Researcher: The target is ATP--cob(I)alamin adenosyltransferase from Pseudomonadota.

Target sequence: MLMDVSKFPLVWMELNAPGPDPGASPFAEFEALLARKEVFVLLNDEGLDSGAPEHSPEEMKQASLWMKRHKSELRAFVKAGIYIEPNAAKRLATKAFALVYEKFWGYPMLTVETKDEALTLARKLLEG

Starting minibinder: GKEPEKILKKIKKVVKGKSEEAVKIVTGIIKSSDSFSPPEVYMYIEMLIEVFGVDYEELEKAQ

Structure prediction before any mutation:
């Protein structure tokens, strides 16, 4: 997982990319973001497609424990996770998943068709 | 493959009678599973397991 903070408070996230330090926690960059105590938006254009065989039950359990420890910070500082998904049927199908996503992460999942729509939505969320 | 869909159906059986919300969500994901790649569906499965406290032992026993 890589996080590009060069355009903060717009934070581009690559879920499938290897981290910059293979020996570090996969959440180290996310923790550093939360420690800033400033609101931001996560943006992703990969969709939710990941190497599912690599998401073992143990890895998901560790992610869940991390989320539980940081849920108040996630809720306070992450305005949304915005996912760019060009496929209209897939965007419609994510509605049920979005309820599970917010319970899991503590912040809402939003989907849009294009990058321009994602940036417009992100700026609006940060103003309000 | 339809391995992720089989797991979703097992989850649905485990949560039946425990959470109507979980049943509705899992049913919606099953109906929409053709819109997602297998890796995407596996990610939904892991989140469902955690959010609804699905016991891995019960999941293994579900056929």
């Amino acid at each position: 997982m890589l996080m590009d903070v060069s355009k903060f408070p717009l934070v581009w996230m690559e879920l499938n990319a290897p981290g910059p330090d293979p020996g570090a926690s996969p959440f180290a960059e996310f923790e550093a973001l939360l420690a800033r105590k400033e609101v931001f938006v996560l943006l992703n254009d990969e969709g939710l497609d990941s190497g599912a065989p690599e998401h073992s039950p143990e890895e998901m359990k560790q992610a869940s424990l991390w989320m539980k420890r940081h849920k108040s910070e996630l809720r306070a500082f992450v305005k949304a996770g915005i996912y760019i998904e060009p496929n209209a049927a897939k965007r419609l199908a994510t509605k049920a998943f979005a309820l599970v996503y917010e319970k899991f992460w503590g912040y809402p999942m939003l989907t849009v068709e294009t990058k321009d729509e994602a940036l417009t939505l992100a700026r609006k969320l940060l103003e309000g | 493959g339809k391995e992720p869909e089989k797991i979703l159906k097992k989850i649905k059986k485990v949560v039946k009678g425990k959470s109507e919300e979980a049943v509705k969500i899992v049913t919606g994901i099953i109906k929409s599973s053709d819109s997602f790649s297998p890796p995407e569906v596996y990610m939904y499965i892991e989140m469902l397991i955690e959010v609804f406290g699905v016991d891995y032992e019960e999941l293994e026993k579900a056929q």

Modeller: The structures and binding effects here are model predictions, so experiments might show otherwise.

Researcher: Is the interaction with the target likely to be reinforced by E46W, in the binder's third helix?

Modeller: No, it is likely undermined, and severely. In the starting design, our reference, E46 rests against target M60. With tryptophan, the binder cannot be placed reliably, so there are no new contacts to interpret. The large ring may not fit, or the glutamate's charge may matter.

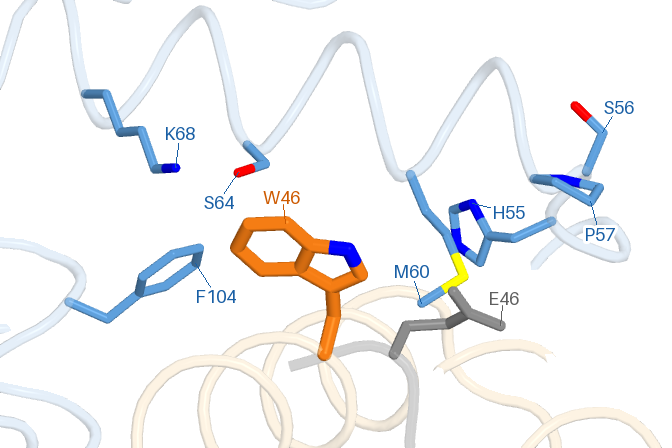
E46W near target M60, S64 and K68, with the old side chain gray, the new one orange and target residues blue. The close-ups each come from a single predicted structure, whose polar contacts are dashed; some don't hold up in repeat predictions, and the text doesn't count them.

Researcher: True or false: relative to the reference, S37N in the binder's loop is predicted to favor binding.

Modeller: False; predicted binding is about the same. S37 grazes target D49, while asparagine grazes target S50 and K90. Exchanging one small polar group for another seems to matter little with such light contact. Serine stays.

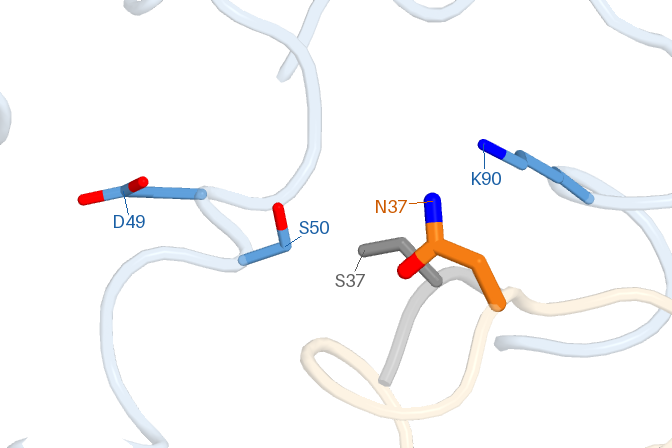
S37N beside target D49, S50 and K90.

Researcher: Does the E46I candidate retain less predicted affinity than the reference?

Modeller: Yes, it is predicted to retain far less. Isoleucine might seem a natural partner for target M60, which the glutamate touches, but the complex has no dependable arrangement. Hydrophobicity alone apparently cannot replace what glutamate offers.

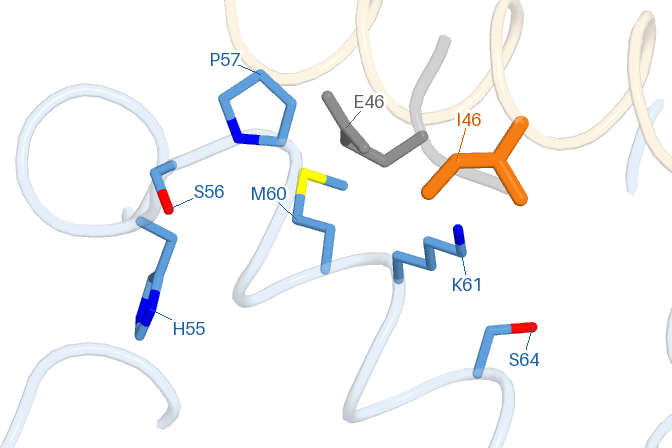
E46I near target M60, K61 and S64.

Researcher: Should I expect E46L to boost binding?

Modeller: No, expect a decline, though a smaller one than with isoleucine or tryptophan. The binder's placement is again uncertain, so I cannot say whether leucine reaches target M60. It suits a helix better than beta-branched isoleucine, which may soften the loss.

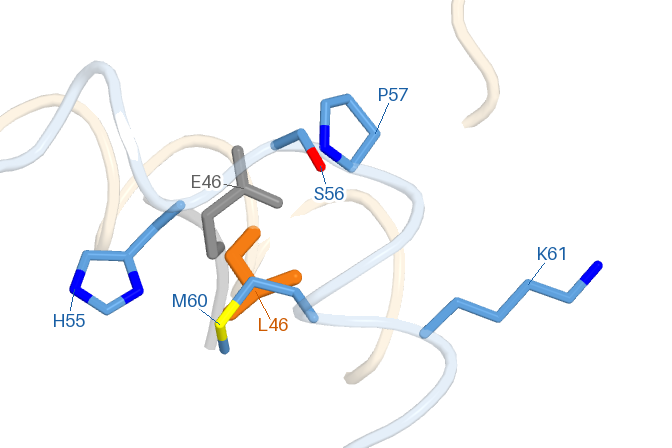
E46L laid onto the reference's pose, near target P57, M60 and K61.

Researcher: Is E46G likely to reinforce the interaction?

Modeller: No, it likely undermines it greatly. Glycine removes the side chain that meets target M60, tends to loosen helices, and yields no trustworthy bound structure. All four replacements fare worse despite their different sizes, suggesting that glutamate's charge or polarity matters, although its contact with methionine does not explain why. E46 stays.

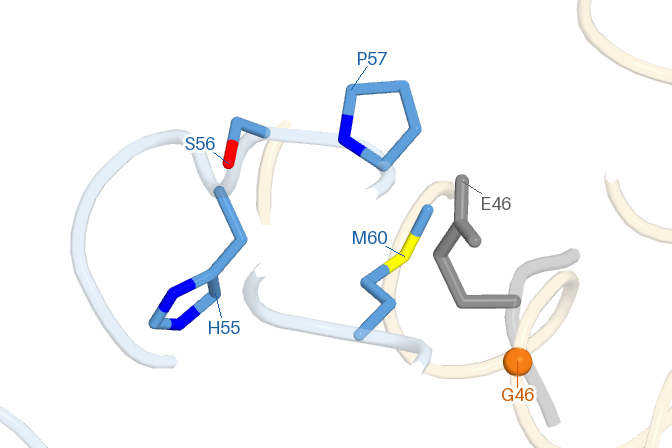
E46G near target H55, S56, P57 and M60.

Researcher: True or false: L48I, in the binder's third helix, is expected to favor binding.

Modeller: True, predicted binding improves. Both leucine and isoleucine sit against target V100, and binder M47 actually loses its contact with target W105. Isoleucine's shape may fit the valine or the binder's own core better, but the contacts do not explain the gain. This candidate becomes the reference.

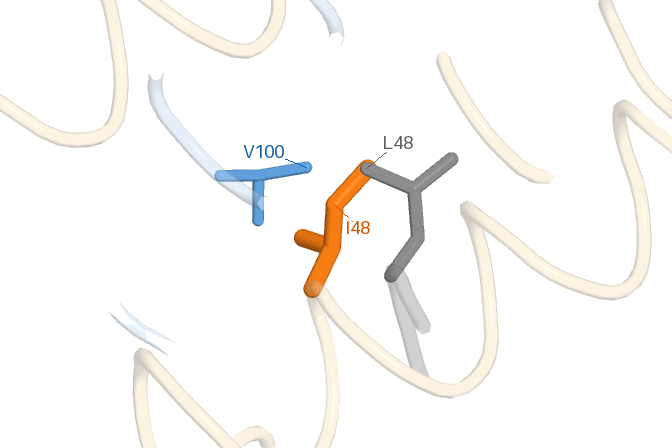
Binder change L48I next to target V100.

Researcher: Does the Y56D candidate hold less computed affinity than that new reference?

Modeller: No, its computed affinity is about the same. This position is in the binder's fourth helix, where neither tyrosine nor aspartate keeps a lasting contact with the target. That probably explains why replacing a ring with a charge matters so little. The change is not kept.

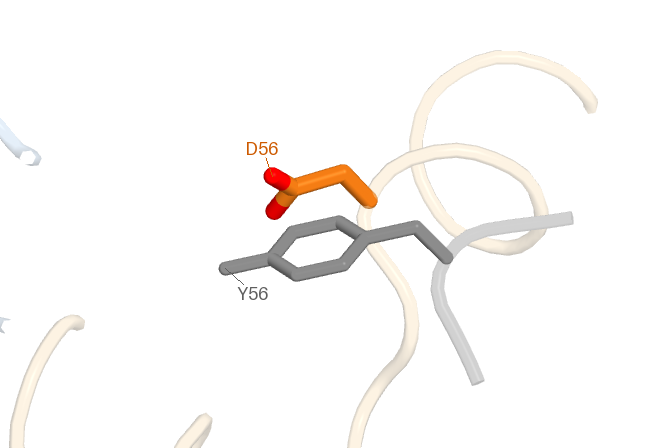
Y56D, with no target residue close enough to be drawn.

Researcher: Should I expect a boost from E21I and F36A together?

Modeller: No, expect a steep decline. In the reference, E21 in the binder's second helix forms a salt bridge with target K103, and the loop residue F36 lies across target A93, T94 and F97. The candidate gives up both the charge and the ring, and its position on the target becomes uncertain. Either loss could be responsible.

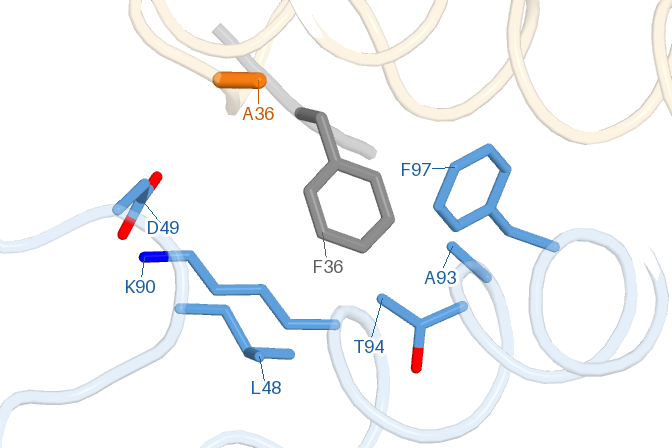
F36A among target L48, D49, K90, A93, T94 and F97.

Researcher: Is the interaction likely to be reinforced by E50G with F52Y, both in the binder's third helix?

Modeller: No, likely undermined. E50 hydrogen-bonds to target S64, leans on target F104 and forms a salt bridge with target K68; glycine keeps none of this. Binder residue 52 only brushes target V100 and K103 with either ring. Losing the glutamate is the more plausible cause, though the pair does not isolate it.

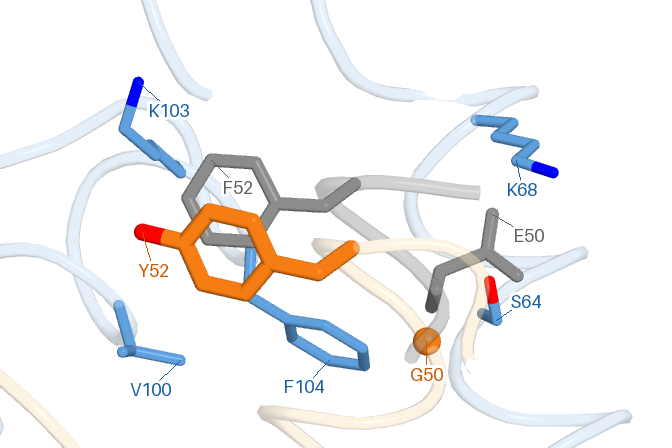
E50G and F52Y with target S64, K68, V100, K103 and F104.

Researcher: True or false: S32T with Y44F would favor binding in the predictions.

Modeller: True. In the binder's second helix, threonine keeps serine's contact with target A93, including the hydrogen bond to its backbone. In the third helix, Y44 meets target F97 and V100, whereas phenylalanine meets target L48 and F97. Adding a methyl and removing a hydroxyl may both suit this nonpolar surface, so neither gets sole credit. Both changes enter the reference, even though binder E50 loses its salt bridge to target K68 in this model.

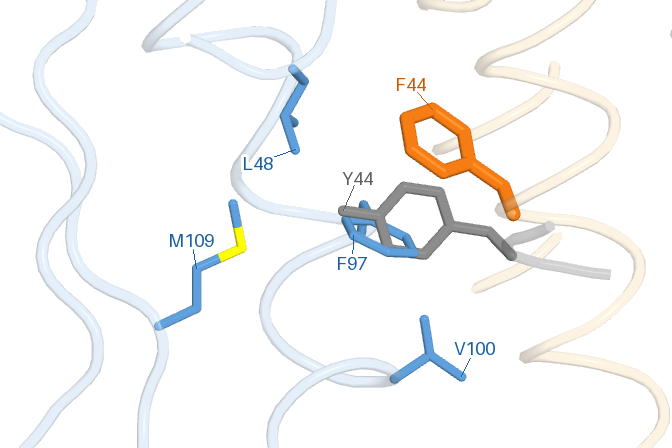
Y44F among target L48, F97, V100 and M109.

Researcher: Does a candidate with E21N and I25Y retain less predicted affinity than the reference?

Modeller: Yes, far less is predicted. Binder E21 pairs with target K103, and I25 nestles against target L99. Asparagine cannot form that salt bridge, and tyrosine may be too bulky, but without a reliable bound arrangement these remain inferences. Both changes are dropped.

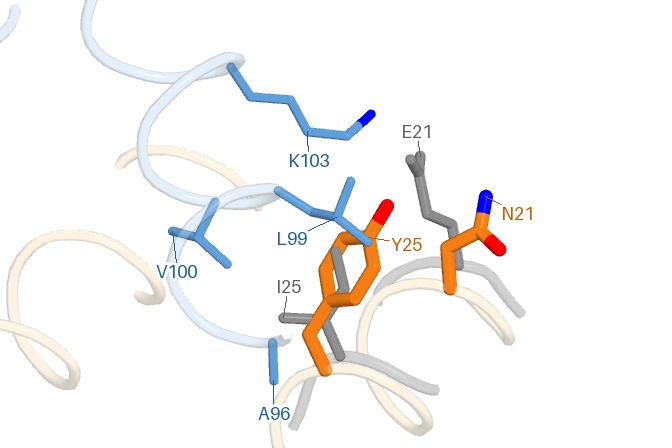
I25Y and E21N near target A96, L99, V100 and K103.

Researcher: Should I expect E40Y, in the binder's third helix, to boost binding?

Modeller: Yes, a boost is likely. E40 has a salt bridge to target K90 and a hydrogen bond to the backbone of target D49, but it also sits close to that aspartate's negative charge. Tyrosine instead lies against target D49 and F97. Binder F36 gains contacts with those same two residues, and S37 gains a backbone hydrogen bond to D49, while binder M47 loses target M60 and F97. Relieving repulsion and adding aromatic packing plausibly outweigh the losses. E40Y joins the reference.

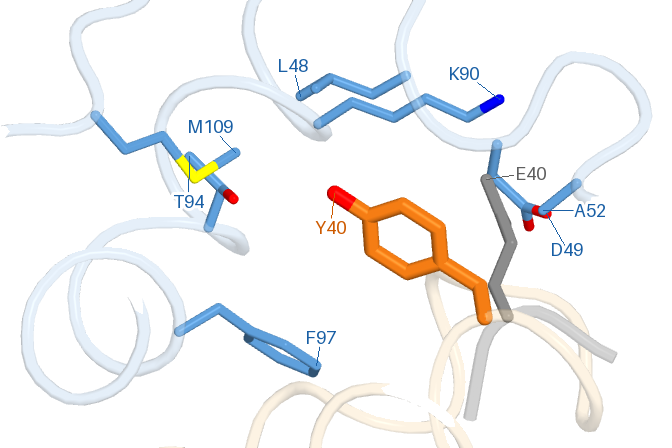
E40Y among target L48, D49, K90, T94 and F97.

Researcher: Are E21D and T32L together likely to reinforce the interaction?

Modeller: No, they likely undermine it badly. Aspartate keeps the negative charge but loses target K103, presumably because it is shorter. Leucine still touches target A93 but has no hydroxyl to bond with its backbone. Binder F36 also loses target T94. Two polar links disappear at once, so the blame cannot be divided.

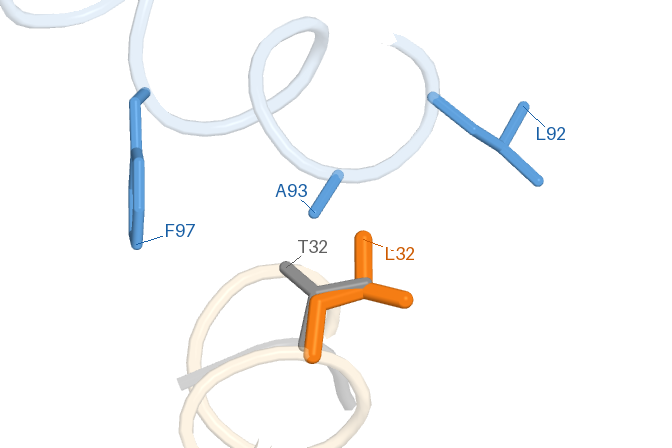
T32L beside target L92, A93 and F97.

Researcher: True or false: relative to the reference, V51A is predicted to favor binding.

Modeller: False; it is predicted to disfavor binding. V51, in the binder's third helix, fits against target V100, K103 and F104. Alanine reaches only K103, so it is probably too small to cover this hydrophobic patch. Valine stays.

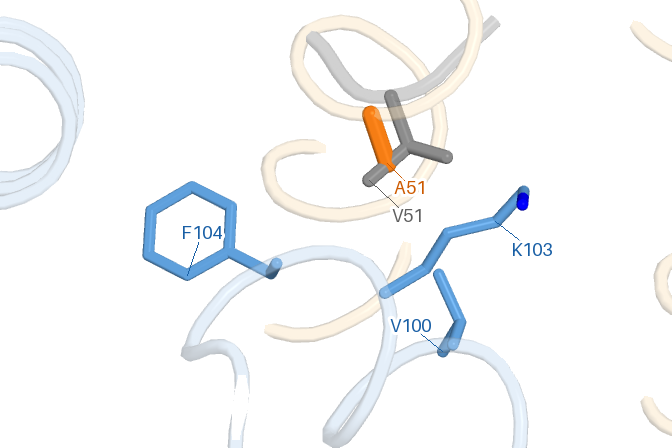
V51A facing target V100, K103 and F104.

Researcher: Does the G28S candidate retain less modelled affinity than the reference?

Modeller: No, modelled affinity is roughly unchanged. Glycine and serine alike just skim target A96 from the binder's second helix. Binder F44 and V51 lose contact with target V100, at no evident cost. A small side chain seems tolerated here without adding anything, and the reference keeps glycine.

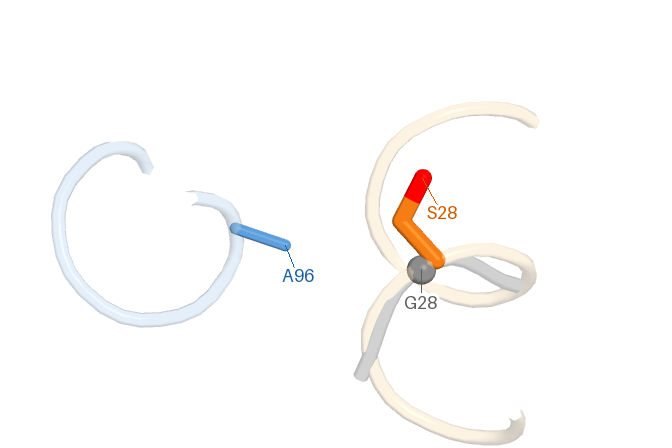
G28S next to target A96.

Researcher: Should I expect I29Y to boost binding?

Modeller: No, expect a large decline. Either side chain meets target A96 and F97 from the binder's second helix, but the neighboring contacts shift. Binder I25 gains target A96, and binder M43 and M47 gain target F97, while binder F36 loses target L48 and F97. The larger ring may displace F36 from packing that the new contacts cannot replace. Isoleucine stays.

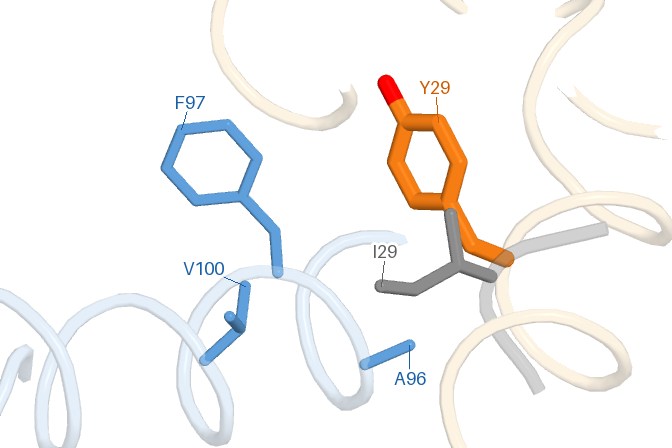
I29Y against target A96, F97 and V100.

Researcher: Which design comes out best overall?

Modeller: The one carrying S32T, E40Y, Y44F and L48I. It is predicted to bind far better than the starting design, and its interface is modelled with confidence.

Its sequence is: GKEPEKILKKIKKVVKGKSEEAVKIVTGIIKTSDSFSPPYVYMFIEMIIEVFGVDYEELEKAQ

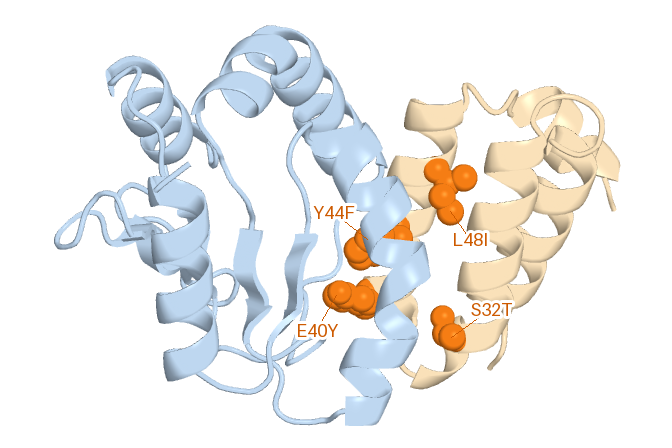
The whole final complex, with the target pale blue, the binder pale orange and the side chains that differ from the start as orange spheres.

Researcher: What does this target want from a binder?

Modeller: The predictions favor a well-fitted hydrophobic face along the target helix running from A93 to F104. Binder F36, Y40 and F44 gather aromatic rings around target F97. Aliphatic side chains fill in beside them: binder I29 at target A96 and F97, I25 at L99, I48 and V51 at V100, and M47 at F104.

Around that face, the favored design keeps polar links. Binder T32 offers a hydroxyl to the backbone of target A93, and S37 hydrogen-bonds to target D49. Binder E21 and E50 form salt bridges with target K103 and K68 in the final model, though the evidence for keeping them comes from paired changes. At binder position 46, glutamate is preferred to every alternative tried.

On the binder, the predictions argue against an acid at 40 beside target D49, a bulky ring at 29 and a shrunken side chain at 51. Less directly, they also argue against removing the ring at 36 or the hydroxyl at 32.